Side chains at the interface between a minibinder and a Rothia MazG protein

A threonine sat at the start of a target helix, surrounded by glutamates and offering a binder both a hydroxyl for hydrogen bonding and a methyl group for packing. It belonged to the NTP pyrophosphohydrolase MazG putative catalytic core domain-containing protein from Rothia, of which the sequence here may be a single domain. All structures and binding outcomes described below were predicted by computation, and none was measured in an experiment.

Target sequence: MLKNDDYVYDMRDDDYYPPHLVQKVADELRKFDELLEAGERDPQKIQARADEVTKNINTLADEFDEEDSEIETVARESIAETFYLILKEYGLEEDFDIEELIAERDW

Starting minibinder, 91 residues: YIHHGLDHPSVKDMVGDIMKKFVKYAKKNKVKGADYYESAFKKAKSTEDKILVVIALLDAIIADNRKNSGDKKIEGELKRGIKMLEKKLAQ

Predicted structure:
Amino acid sequence: MLKNDDYVYDMRDDDYYPPHLVQKVADELRKFDELLEAGERDPQKIQARADEVTKNINTLADEFDEEDSEIETVARESIAETFYLILKEYGLEEDFDIEELIAERDW
Amino acid sequence: YIHHGLDHPSVKDMVGDIMKKFVKYAKKNKVKGADYYESAFKKAKSTEDKILVVIALLDAIIADNRKNSGDKKIEGELKRGIKMLEKKLAQ
């Protein structure tokens, strides 16, 4: 599994993003990492977990807005990179297209 | 904390995603040089050179935005993107 600071590192490294909200995004992405760590390899179940995580991050966008922040370019790329890094840890990076994996995003 | 060098595939993908988004934005908003930056990106052989092209594109969009709308939200987004890319160059 990734270390806590490696989830959405570029968001965490930028003070534009409230740290407690960054941690909520990291916590959602950890759920994806946990599924793969537990040994799940069915593409449909992997996609379903990615959809769940992505939709939960969609709901966090309102919390960012309330604190004068936004899930935008740096945040989007940081989230996409984290999905890639999780997949790579289990050798799955060639089996999924990140844009398709997070297609449920509204950010 | 994972430190990624410029040769890591995730950095290449990040740079490409940013380029794709902002070349579309630049063309839609008739930003001078959009086609030039797109061509320069395709011709760049290293991730370092690709990052430099993307930074140049984002700077051009900032300059255009200041002359026209002065939208502070998009300027902030572009500056944060440039800062992130500059950090990748320094790693």

That threonine was target T73, and both helix 1 and helix 4 of the binder met it. Helix 1 also ran along target E77, E81 and Y84, while helix 4 faced an acidic stretch that included target D10, D13, E70 and E72. The binder's N-terminal loop reached target D6, Y9 and Y84. Each mutation was made on the working design, meaning the best one so far, and judged against it.

F22N, in binder helix 1, ranked far lower than the starting design. The phenylalanine had rested against target T73, and with asparagine the binder could no longer be placed reliably. A small polar amide was probably a poor substitute for a broad nonpolar ring over the threonine.

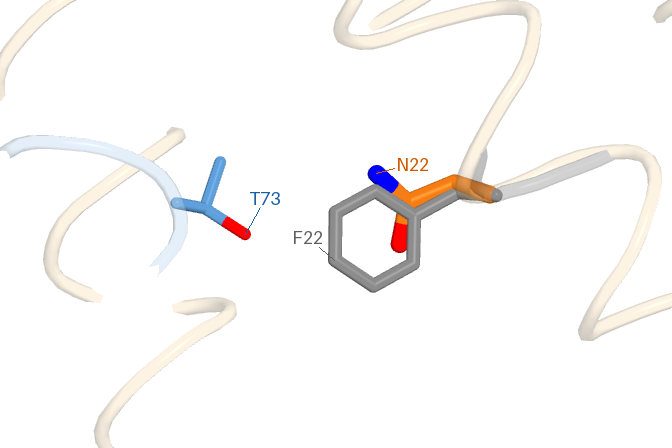
F22N is overlaid on the earlier design's pose near target T73, with the old side chain in gray, the new one in orange and the target in blue. Dashes in these pictures mark polar contacts in a single prediction; the discussion ignores those that don't recur across predictions.

H8Y, in the N-terminal loop, gave a much poorer predicted binder. The histidine had lain against target Y84, and the variant had no dependable binding geometry. Tyrosine kept an aromatic ring, so its greater length and bulk may have been the difficulty.

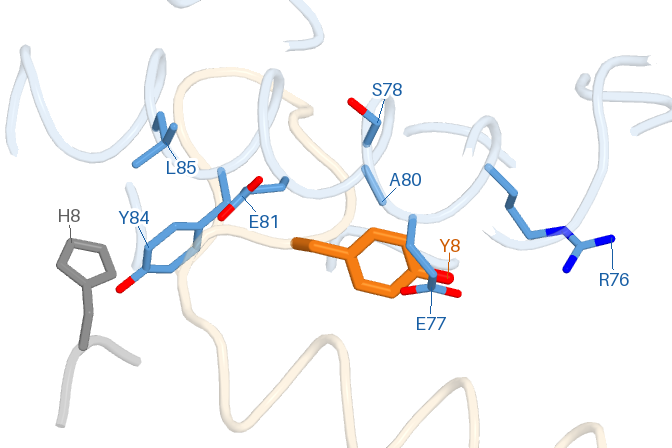
H8Y is laid onto the earlier pose among target residues including A80, E81, Y84 and L85.

With K73N in helix 4, the design fell far down the ranking. Binder K73 had formed a salt bridge with E70 in a target loop. Asparagine is neutral and shorter, and losing that charge pair plausibly explained why the modelled complex became uncertain.

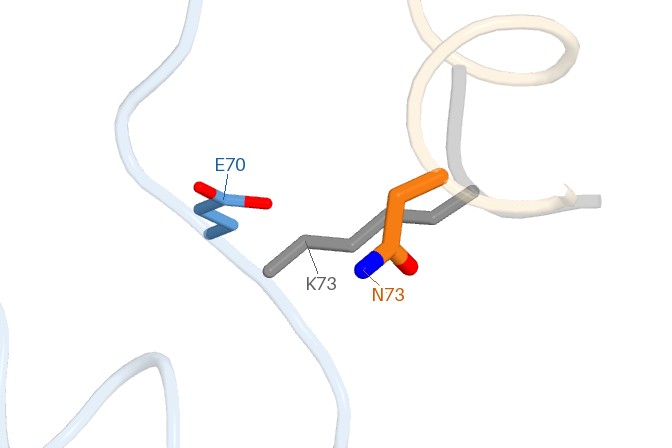
K73N is shown on the earlier pose beside target E70.

The helix 4 mutation E77H also ranked far lower. Binder E77 had packed against target E72 and T73 and made hydrogen bonds to the threonine's side chain and backbone. Its closeness to the like charge of target E72 looked unfavorable, yet histidine yielded no trustworthy pose. The hydrogen bonds apparently outweighed the repulsion.

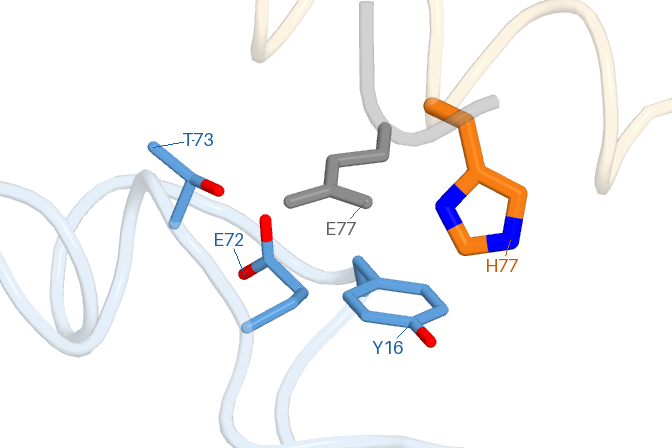
E77H appears with target Y16, E72 and T73.

D17G, in helix 1, left the ranking about level. The aspartate had touched target E77, putting negative charges side by side. Glycine hardly reached that residue, while elsewhere binder K73 gained packing against target E70. Relief from repulsion may have been offset by lost contact or by glycine's low helix propensity. The mutation was not kept.

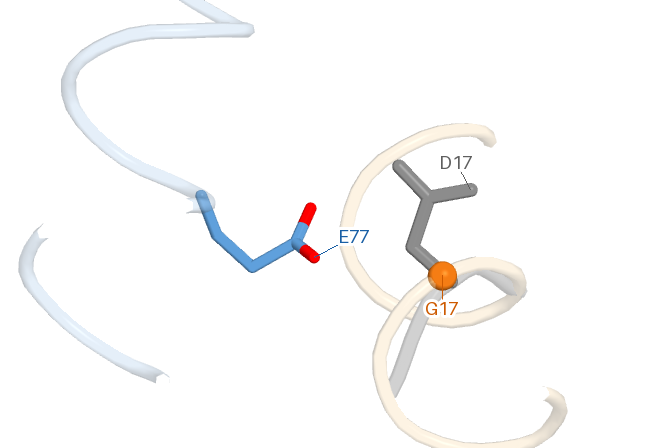
D17G is seen opposite target E77.

K21D, a turn further along helix 1, made little difference to predicted binding. The lysine's hydrogen bond to target T73 disappeared, and the aspartate only grazed target R76. Tolerance of a full charge reversal suggested that this hydrogen bond contributed little. The starting sequence remained the working design.

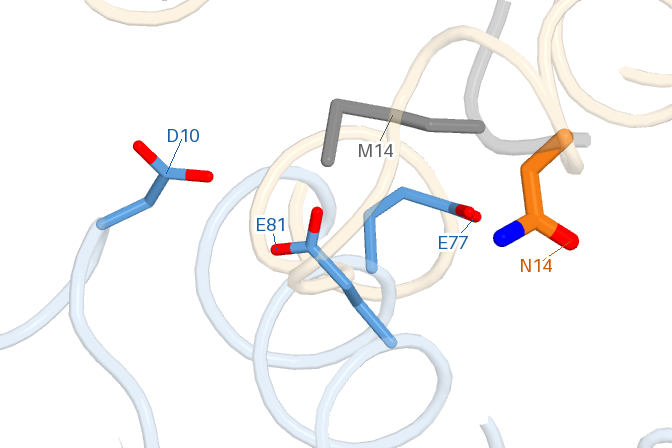
K21D is drawn with target T73 and R76.

The design carrying M14N was a far poorer predicted binder. From helix 1, the methionine had lain across target E77 and E81, and no convincing complex emerged without it. Glutamates have nonpolar methylene groups beneath their charged tips, and a long, flexible methionine probably covered these in a way that asparagine could not.

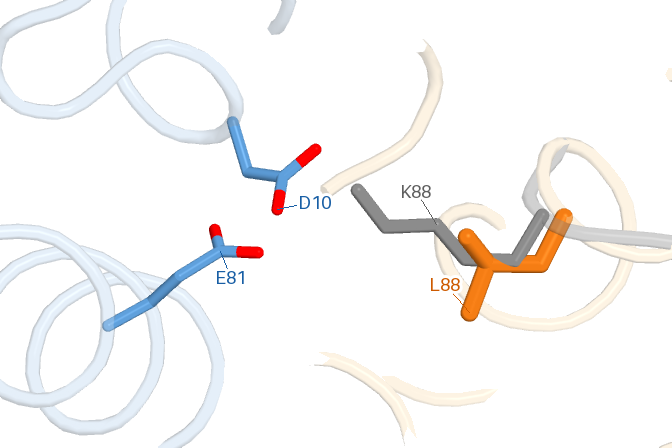
M14N is superimposed on the earlier pose near target D10, E77 and E81.

K88L, near the end of binder helix 4, ranked far below the working design. The lysine had paired with target D10, and the leucine variant had no well-defined placement. Leucine suits a helix, so the likelier problem was an uncharged, greasy side chain facing an acidic patch.

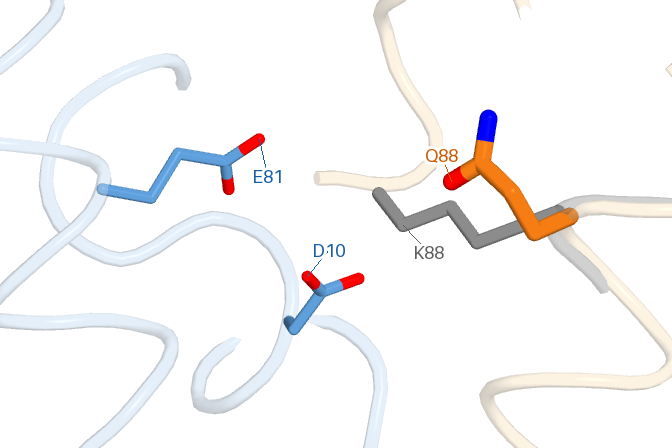
K88L is set on the earlier pose with target D10 and E81.

K88Q, at the same binder position, likewise ranked far lower. Glutamine is polar and can donate hydrogen bonds, but it could not reproduce the salt bridge to target D10, and the pose was again unreliable. Together, the two substitutions pointed to a need for positive charge here.

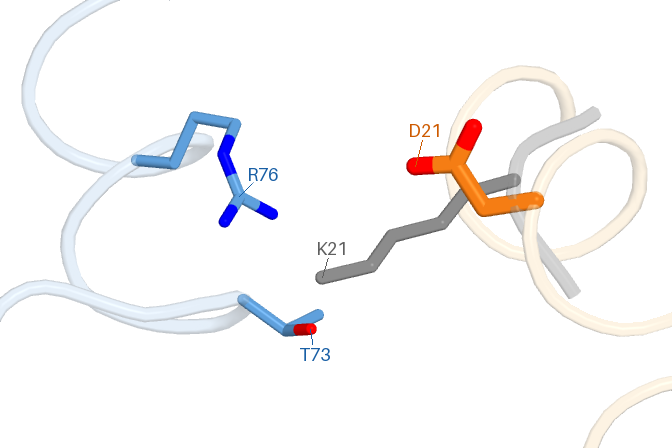
K88Q is overlaid on the earlier pose beside target D10 and E81.

R80K, in helix 4, produced a much poorer predicted binder. The arginine had both leaned on target Y16 and formed a salt bridge with target E72. Lysine preserved the charge, but the complex could not be modelled with confidence. Arginine's flat guanidinium group can lie against a ring while engaging a carboxylate, a double role that lysine probably could not fill.

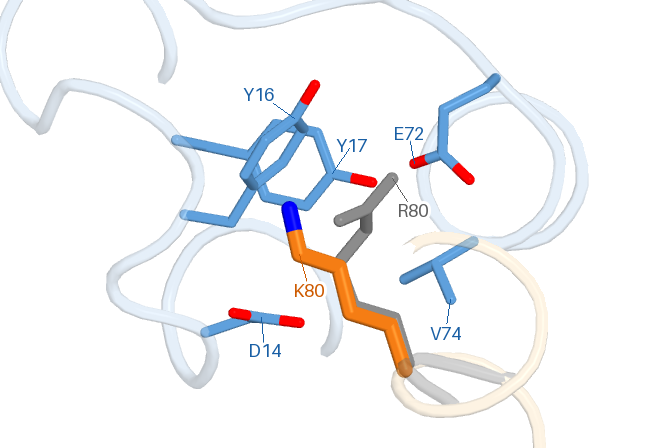
R80K is placed on the earlier pose among target D14, Y16, Y17, E72 and V74.

F22V dropped the design far below the working one. Valine is nonpolar, like the phenylalanine that had covered target T73, yet it gave no more secure a pose than asparagine had. Both replacements were smaller, which suggested that reach mattered. Valine's branching near the backbone may also have strained helix 1.

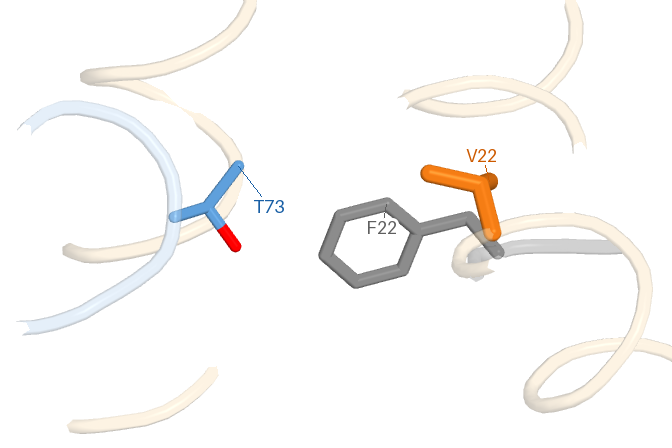
F22V is laid onto the earlier pose next to target T73.

Y1H, at the binder's N-terminus, ranked higher and became the working design. The tyrosine had packed against target Y9 and hydrogen-bonded to it, whereas the histidine merely brushed target D6. Binder S10 also lost its packing on target E81. These contact changes did not explain the improvement.

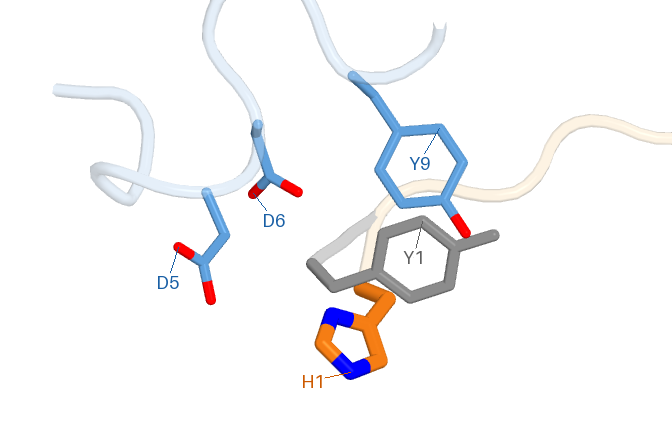
Y1H is shown with target D5, D6 and Y9.

Added to the Y1H design, E77Q ranked far lower. Glutamine has nearly the shape of glutamate and would have removed the repulsion from target E72, but the binder's position became uncertain. Because an amide replaces an accepting oxygen with a donor group, the hydrogen bonds to target T73 may have depended on the full carboxylate.

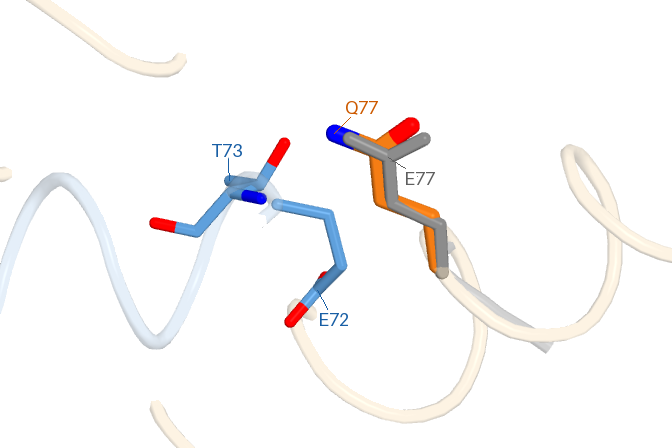
E77Q is superimposed on the earlier pose by target E72 and T73.

E77H, now in the Y1H background, was once more a far poorer predicted binder. No reliable arrangement replaced the glutamate's hold on target T73. The repeat strengthened the inference that this binder position needed glutamate's particular hydrogen-bonding geometry.

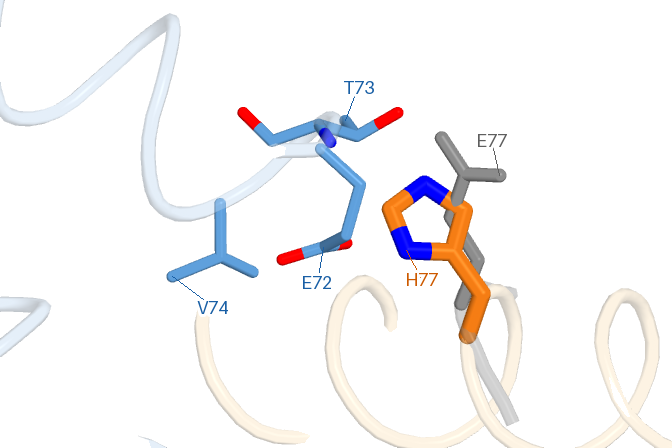
E77H is set on the earlier pose with target E72, T73 and V74.

D17R raised the ranking and was carried forward with Y1H. In the preceding working design, the aspartate had formed a salt bridge with target R76 while sitting against the like charge of target E77. Arginine instead packed against target E77 and E99 and formed salt bridges with both. Binder K21 now lay near the like charge of target R76, but the exchange was still favorable overall. Since removing the aspartate with glycine had changed little earlier, the gain probably came from the new charge pairs.

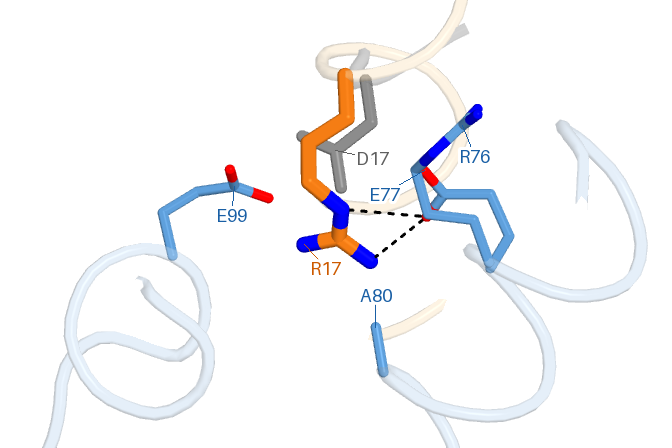
D17R appears among target R76, E77, A80 and E99.

With M14R, the design ranked far lower. Arginine retained the methionine's packing on target E77 and added salt bridges to target D10 and E81, but binder K88 lost its own bridge to target D10. The arginine may have competed with that lysine, or paid heavily for shedding water at a site suited to a nonpolar chain. New salt bridges alone did not ensure better predicted binding.

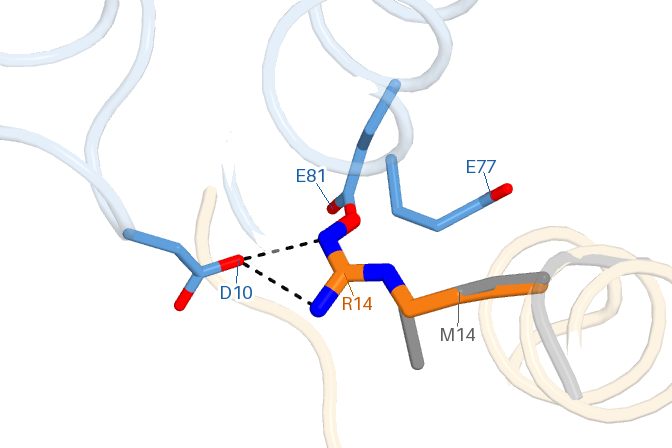
M14R is drawn with target D10, E77 and E81.

H4L, in the N-terminal loop, gave a better predicted binder and joined Y1H/D17R in the working design. The histidine had made no lasting contact with the target, whereas leucine settled against target Y84 and L85. Covering this nonpolar patch was the likely benefit, although other contacts shifted too. Binder K88 traded target D10 for target E81 as its salt-bridge partner, binder H8 lost a hydrogen bond to target K88, and binder R17 stopped packing against target E77.

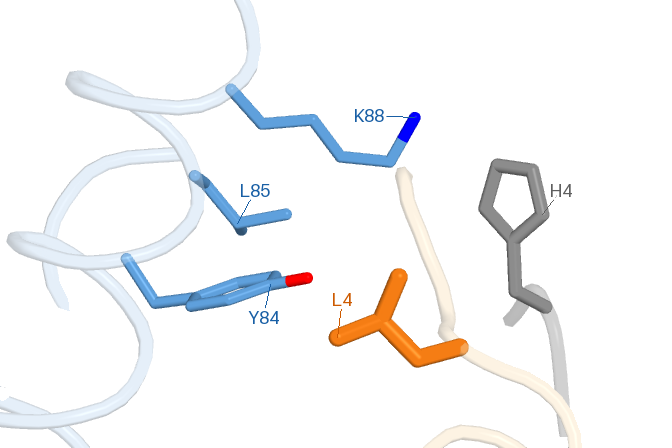
H4L is seen beside target Y84, L85 and K88.

M14N, made this time on Y1H/D17R/H4L, again ranked far lower. The methionine had still been resting on target E77, and asparagine left the complex poorly defined. The accumulated mutations evidently had not made that packing dispensable.

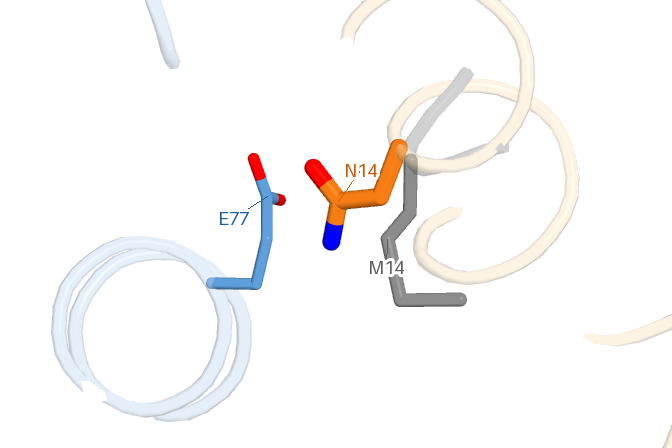
M14N is overlaid on the earlier pose near target E77.

H8D ranked higher and was kept. Aspartate preserved the histidine's packing and hydrogen bond with target Y84 and added a salt bridge to target K88. Nearby, binder L4 gained contact with target E81, while binder I2 lost contact with target L85. A compact acid seemed to suit this spot beside a target lysine, consistent with the idea that tyrosine had been too bulky.

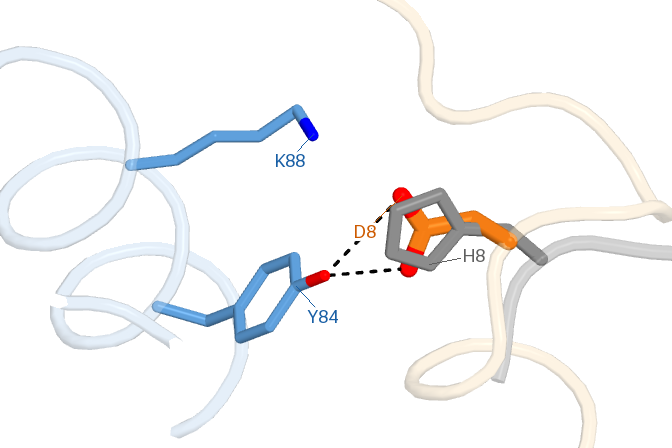
H8D is shown with target Y84 and K88.

The best design overall was Y1H/H4L/H8D/D17R, which ranked far higher than the start and had a confidently predicted interface.

Final sequence: HIHLGLDDPSVKDMVGRIMKKFVKYAKKNKVKGADYYESAFKKAKSTEDKILVVIALLDAIIADNRKNSGDKKIEGELKRGIKMLEKKLAQ

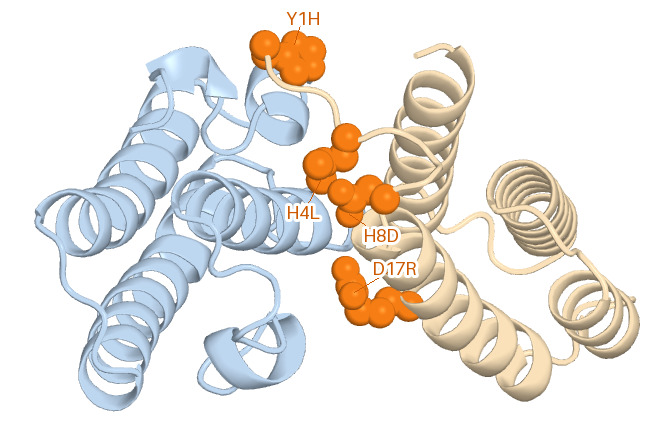
The whole final complex is shown with the target in pale blue, the binder in pale orange and the side chains that differ from the start as orange spheres.

Taken together, the predictions favored a binder that enclosed target T73, with glutamate at binder position 77 for hydrogen bonds and a large nonpolar ring at position 22, alongside packing from binder I18. Along helix 4 they favored positive side chains facing the target's acids: lysines at binder positions 73 and 88, and arginine in particular at 80, where target Y16 adjoined target E72. On helix 1 they favored methionine at 14, against target E77, and arginine at 17, within reach of target E77 and E99. In the binder's loop, the preferred residues were leucine at 4 for the patch at target Y84 and L85, and aspartate at 8 for target Y84 and K88. Histidine was preferred to tyrosine at binder position 1 for no evident reason, and position 21 tolerated a charge reversal.

The predictions disfavored neutralizing the binder's lysines at 73 and 88, shrinking its F22, placing a bulky tyrosine at 8, or putting a polar or charged side chain at 14. They also weighed against the seemingly conservative binder mutations R80K and E77Q, where matching only the charge or only the shape of the original side chain appeared to be insufficient.